The target is ferredoxin.

Target sequence: MKSYRLHTFVCQGKQCSAKGSEAIHESLKEKIRDRGLKGEVKSSRSGCLGVCRETGVAGEYSPVIVVYPEGTWYRNVTIEDVDEIIEKHLKGGQPVERLLHFRLDTKTV

Starting binder: ETITFSIDKKRGAYYAQTSKGEEYRLFIGDKKSYYYELNNDPEDLPELNKKEAKEALKRFKKFVKRFV

All structures and effects on binding described here are computed with a model, and none is measured.

## Mutant 1

The starting binder serves as the first template, the best design so far against which a mutant is compared. The edits p.Phe5Asp/p.Lys32Trp alter its first strand and a loop, where contacts are unknown because the binder cannot be placed reliably on the target. The mutant scores below the template and is dropped. Its placement is also uncertain, so no contact explains the loss.

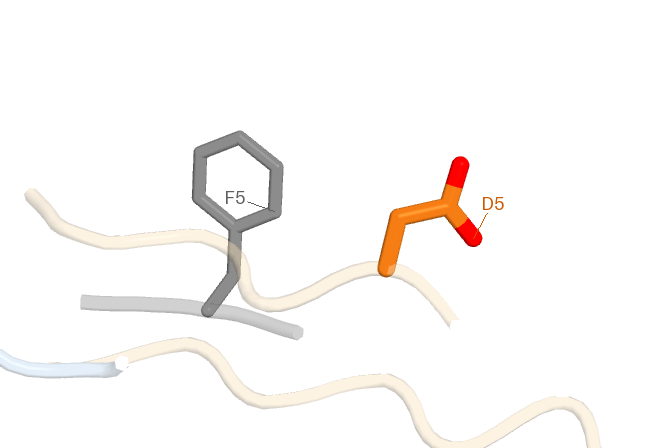
Close-up of p.Phe5Asp, with the old binder laid onto the new pose, the old side chain gray and the new one orange; target residues, elsewhere blue, are too distant to draw. The close-ups each come from a single predicted structure, whose polar contacts are dashed; the text counts only contacts that most of the models share.

## Mutant 2

The pair p.Arg25Glu/p.Tyr34Phe reverses a charge on strand 3 and removes a hydroxyl from strand 4, at positions with no assignable partners. Predicted affinity falls, and the template stays. The binding mode remains unresolved, as does the cause.

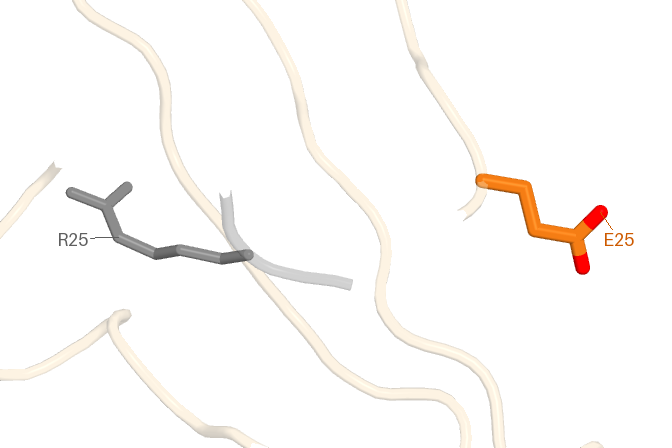
The p.Arg25Glu site, with the old binder superposed on the new pose and no target residue within drawing range.

## Mutant 3

In p.Ile7Val/p.Asp41Met, a strand 1 side chain shortens and a loop loses an acid; neither original residue has known contacts. The combination is predicted to be neutral and is not kept. The model still finds no dependable arrangement of the complex.

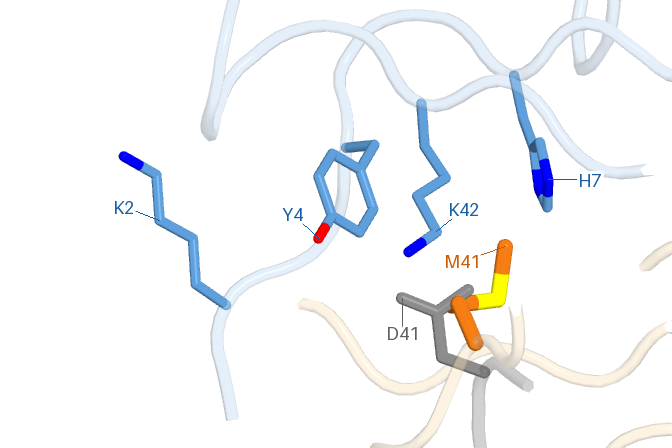
The p.Asp41Met edit beside target Lys2, Tyr4, His7 and Lys42.

## Mutant 4

The edits p.Ala13Leu/p.Arg25Leu put leucines on strands 2 and 3 of the still unplaced binder. They are predicted to be beneficial, and this mutant becomes the template. A defined interface now appears, with binder Leu13 against target Trp73 and Leu104, and binder Leu25 against target Phe9 and Tyr68. The leucines probably give the sheet a nonpolar face that suits these hydrophobic residues, although their contributions cannot be separated.

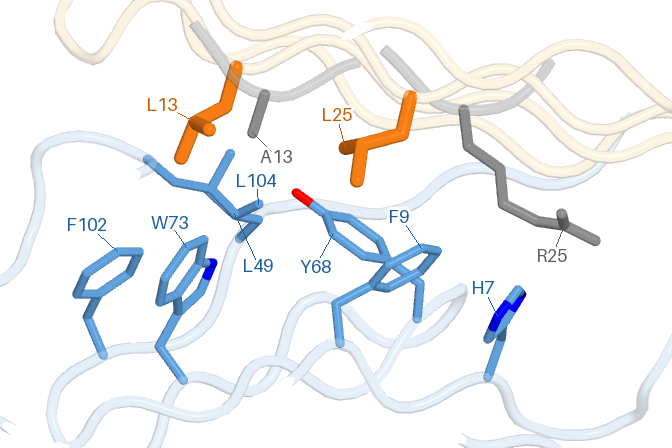
The p.Ala13Leu/p.Arg25Leu edits among target Phe9, Tyr68, Trp73 and Leu104.

## Mutant 5

Four edits come together in p.Arg11Leu/p.Leu13Tyr/p.Tyr15Phe/p.Asp44Glu. In the binder's loops, Arg11 forms a salt bridge with target Glu54 and touches target Phe102, while Asp44 has no stable partner. On strand 2, Leu13 meets target Trp73 and Leu104, and Tyr15 meets target Tyr68 and Pro69.

The set is expected to reduce affinity and is discarded. Binder Glu44 gains a salt bridge to target Arg45, its loop adds hydrogen bonds, and both strand 2 positions keep their partners. However, the bridge to target Glu54 disappears, along with packing on target His7 and Gly50 by binder Glu23 and Phe27. These losses may outweigh the gains.

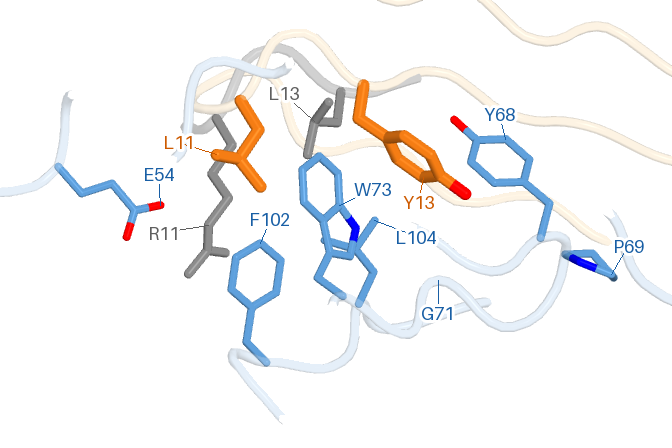
The p.Arg11Leu/p.Leu13Tyr edits with target Glu54, Tyr68, Trp73, Phe102 and Leu104.

## Mutant 6

The pair p.Phe5Tyr/p.Leu45Ala changes a strand 1 residue that packs and pairs its backbone with target Lys107, and a loop residue resting on target Ser46. Predicted affinity rises, so both edits are carried forward. Binder Tyr5 preserves both interactions, whereas Ala45 has no persistent contact in this model. The contacts offer no clear reason for the gain.

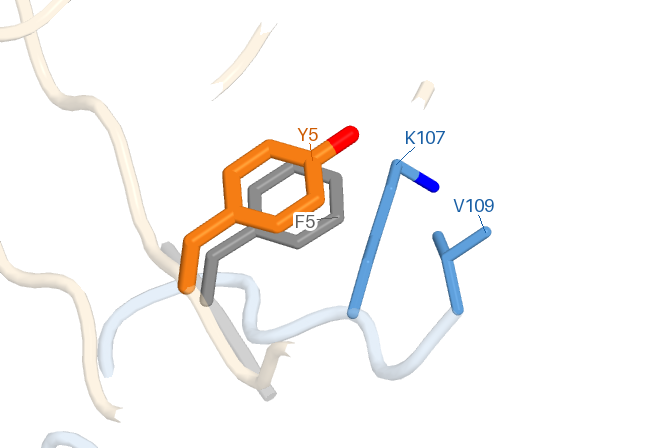
The p.Phe5Tyr edit next to target Lys107 and Val109.

## Mutant 7

With p.Tyr15Phe/p.Phe27Thr, the edits fall on the strand 2 tyrosine touching target Tyr68 and Pro69, and the strand 3 phenylalanine covering target Cys48, Leu49 and Gly50. They are predicted to be harmful and are not retained. Binder Phe15 keeps both partners, but Thr27 reaches only target Leu49. A small polar side chain plausibly covers this loop less well than a ring, though the lost hydroxyl at binder position 15 may also matter.

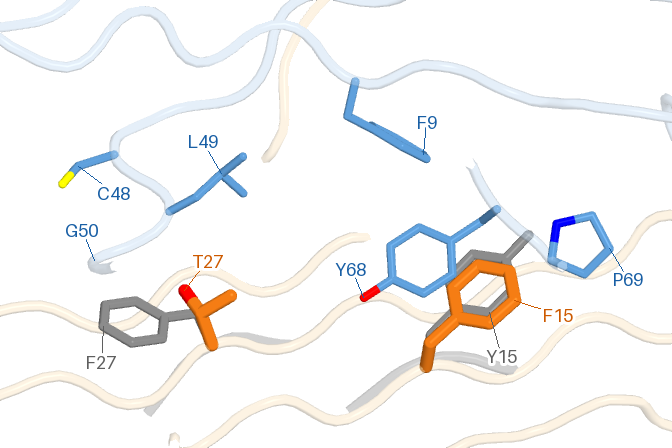
The p.Tyr15Phe/p.Phe27Thr edits facing target Cys48, Leu49, Gly50, Tyr68 and Pro69.

## Mutant 8

The edits p.Ile7Phe/p.Tyr34Phe replace a strand 1 residue that grazes target Asp105 and a strand 4 residue lying on target Gly47. The mutant scores below the template, which is unchanged. Binder Phe34 holds its contact, Phe7 finds no lasting partner, and Leu38 gains target Tyr4. Meanwhile, binder Arg11, Leu25 and Phe27 lose packing against target Glu54, Tyr68 and Gly50, respectively, suggesting a less snug fit across the sheet.

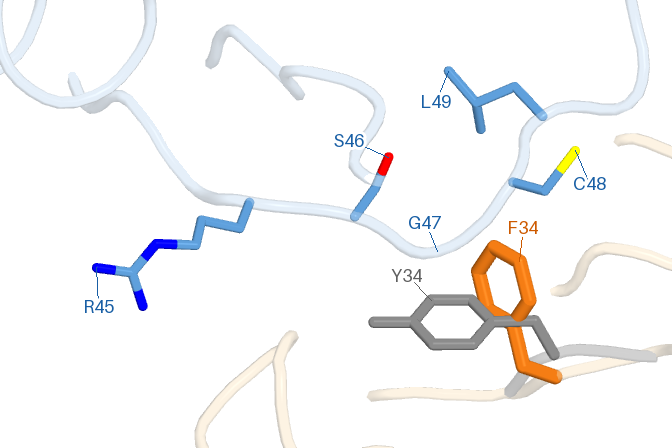
The p.Tyr34Phe edit alongside target residues Arg45 to Leu49.

## Mutant 9

In p.Tyr5Phe/p.Leu25Met, the strand 1 residue paired with target Lys107 reverts, and the strand 3 leucine on target Phe9 and Tyr68 becomes methionine. The pair is predicted to be harmless, but brings no advantage and is not adopted. Both positions keep their contacts, and binder Leu13 additionally touches target Phe102. Methionine seems an adequate hydrophobic substitute, and the hydroxyl of binder Tyr5 appears dispensable here.

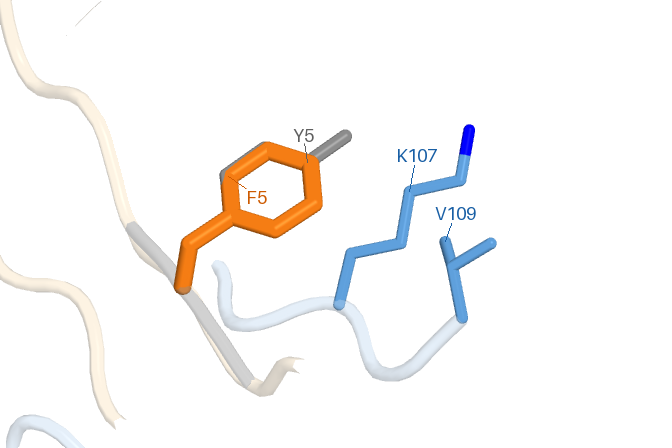
The p.Tyr5Phe edit with target Lys107 and Val109.

## Mutant 10

The set p.Thr18Ser/p.Pro46Lys/p.Leu48Ile/p.Phe63Leu spans strand 2, two loop positions and the helix. Binder Thr18 just brushes target Ser3, and the other three have no regular target contact. The mutant scores above the template and replaces it. The new residues engage the target no more than the old, but binder Leu38 now meets target Ser3, and binder Asp41 touches target Met1 and hydrogen-bonds to target Tyr4. An indirect adjustment of the loop may be responsible, with no single edit identifiable as its source.

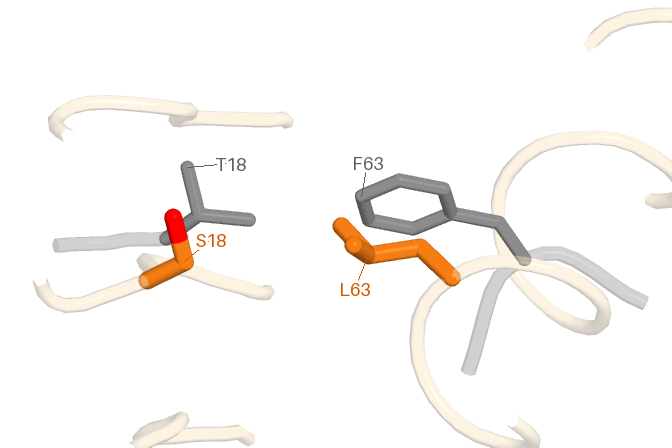
The p.Thr18Ser/p.Phe63Leu sites, with no target residue near enough to be shown.

## Mutant 11

The edits p.Tyr34Leu/p.Tyr36Thr remove two rings from strand 4, the first lying on target Gly47 and Cys48 and the second on target His7 and Phe9. Predicted affinity falls sharply, and the pair is rejected. The binder can no longer be positioned with confidence. Broad aromatic surfaces at one or both sites probably help seat the sheet in a way that smaller side chains cannot.

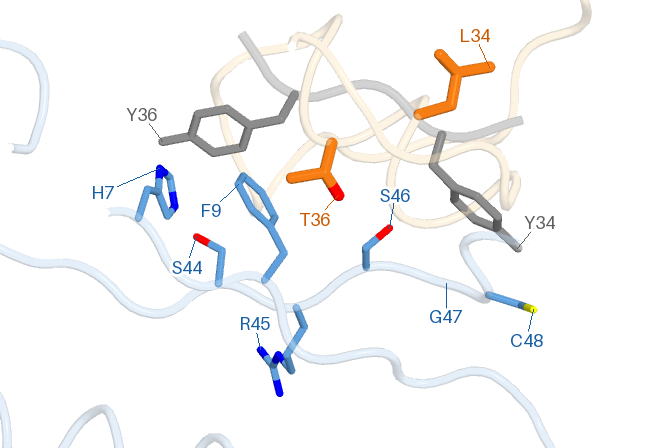
The p.Tyr34Leu/p.Tyr36Thr mutant laid onto the template's pose, near target His7, Phe9, Gly47 and Cys48.

## Mutant 12

Both edits of p.Asn39Lys/p.Glu43Asp lie in the loop after strand 4. Binder Asn39 lacks a consistent partner, while Glu43 makes a backbone hydrogen bond to target Ser44 and a salt bridge with target Arg45. The pair is expected to enhance affinity and enters the template. Binder Lys39 remains unengaged, and Asp43 keeps the hydrogen bond without the salt bridge. The shorter acid might suit the loop's shape, but the contacts do not account for the improvement.

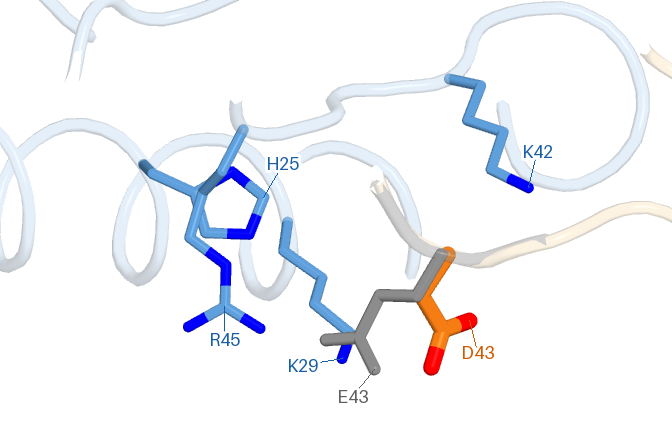
The p.Glu43Asp edit with target His25, Lys29, Lys42 and Arg45.

## Mutant 13

The pair p.Tyr5Phe/p.Leu25Arg revisits the strand 1 partner of target Lys107 and the strand 3 partner of target Phe9 and Tyr68. It is predicted to be strongly deleterious, and the template stands. Both positions retain their partners, and binder Ser6 gains target Leu104, but binder Thr4 and Glu23 lose packing on target Pro69 and His7. Since p.Tyr5Phe is tolerated in mutant 9, arginine is the likelier cause, presumably because burying a charge against aromatic residues carries a cost that leucine and methionine avoid.

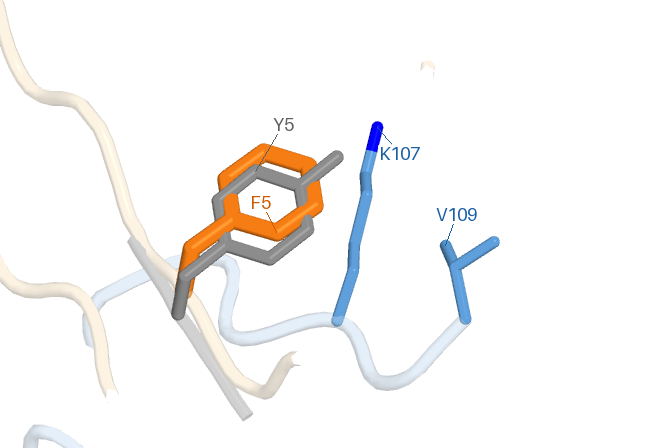
Target Lys107 and Val109 beside the p.Tyr5Phe edit.

## Mutant 14

In p.Tyr34Phe/p.Pro42Asp, the strand 4 ring on target Gly47 and Cys48 loses its hydroxyl, and an acid replaces the loop proline whose backbone hydrogen-bonds to target Lys42. The mutant scores below the template and is set aside. Binder Phe34 keeps its contacts, but Asp42 scarcely reaches target Lys42, and binder Asp41 stops packing against target Tyr4. Proline may hold this loop in shape. Yet every mutant containing p.Tyr34Phe scores lower, so the hydroxyl could contribute too.

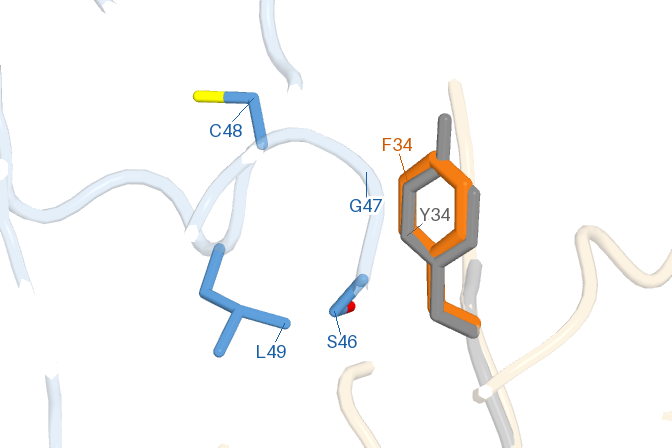
The p.Tyr34Phe edit near target Ser46, Gly47, Cys48 and Leu49.

## Mutant 15

The edits p.Tyr5Gln/p.Asp41Ser remove the strand 1 ring resting on target Lys107 and a loop acid that forms a salt bridge with target Lys42 while packing against and hydrogen-bonding to target Tyr4. They are expected to reduce affinity greatly and are not kept. No reliable pose remains. Weaker support for the strand pairing, loss of the loop's charged anchor, or both could explain this.

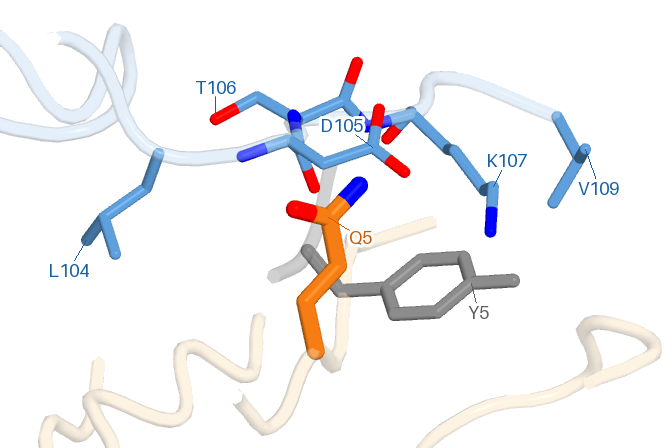
The p.Tyr5Gln edit, with the mutant laid onto the template's pose, near target Leu104, Asp105, Thr106, Lys107 and Val109.

## Mutant 16

The pair p.Arg11Thr/p.Asp44Pro removes two loop charges. Binder Arg11 bridges to target Glu54 and lies on target Phe102, while binder Asp44 holds target Arg45 through packing, a salt bridge and a hydrogen bond to its backbone. Predicted affinity falls, leaving the template in place. Binder Thr11 touches target Trp73 and Phe102, and binder Pro44 still meets target Arg45, to which binder Asp43 gains hydrogen bonds. These contacts probably fail to offset the loss of both salt bridges and of the hold of binder Asp41 on target Tyr4.

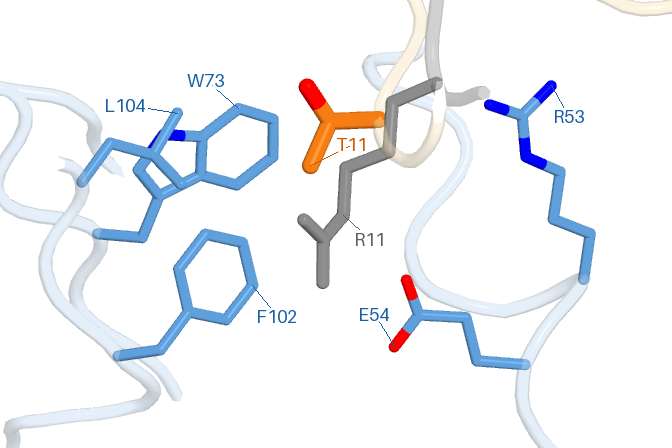
The p.Arg11Thr edit among target Arg53, Glu54, Trp73, Phe102 and Leu104.

## The resulting design

The best design is mutant 12, which scores far above the starting binder and has a confidently predicted interface. It accumulates the edits of mutants 4, 6, 10 and 12.

Final binder: ETITYSIDKKRGLYYAQSSKGEEYLLFIGDKKSYYYELKNDPDDAKEINKKEAKEALKRFKKLVKRFV

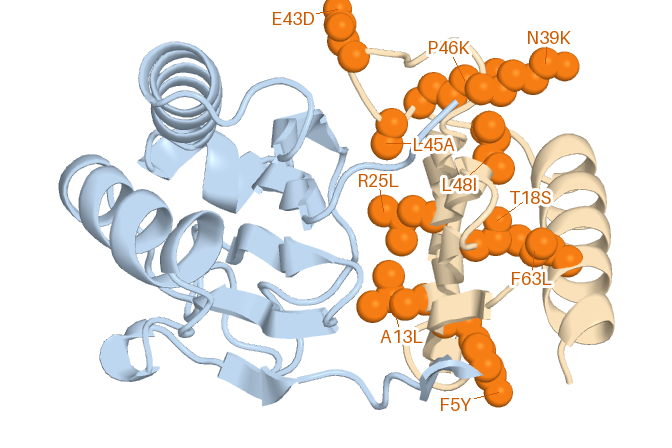
The whole final complex, with the target pale blue, the binder pale orange and side chains that differ from the start as orange spheres.

The predictions favor a binder sheet with a hydrophobic center. Binder position 25 suits leucine or methionine against target Phe9 and Tyr68, and position 13 suits leucine against target Trp73. Aromatic residues surround them: binder Tyr15 lies on target Tyr68 and Pro69, binder Phe27 and Tyr34 cover the target loop from Gly47 to Gly50, and binder Tyr36 meets target His7 and Phe9. At the sheet's edge, binder Ile3 and Tyr5 pair backbones with target Val109 and Lys107, and either tyrosine or phenylalanine appears acceptable at position 5.

Around this center, the models favor complementary charges, with binder Arg11 facing target Glu54, and binder Asp41 and Asp44 facing target Lys42 and Arg45 from a loop that retains Pro42. They argue against a charge at binder position 25, nonaromatic replacements for the interface rings, and removal of these three salt bridges. Because every mutant combines several edits, each preference for a single position remains an inference.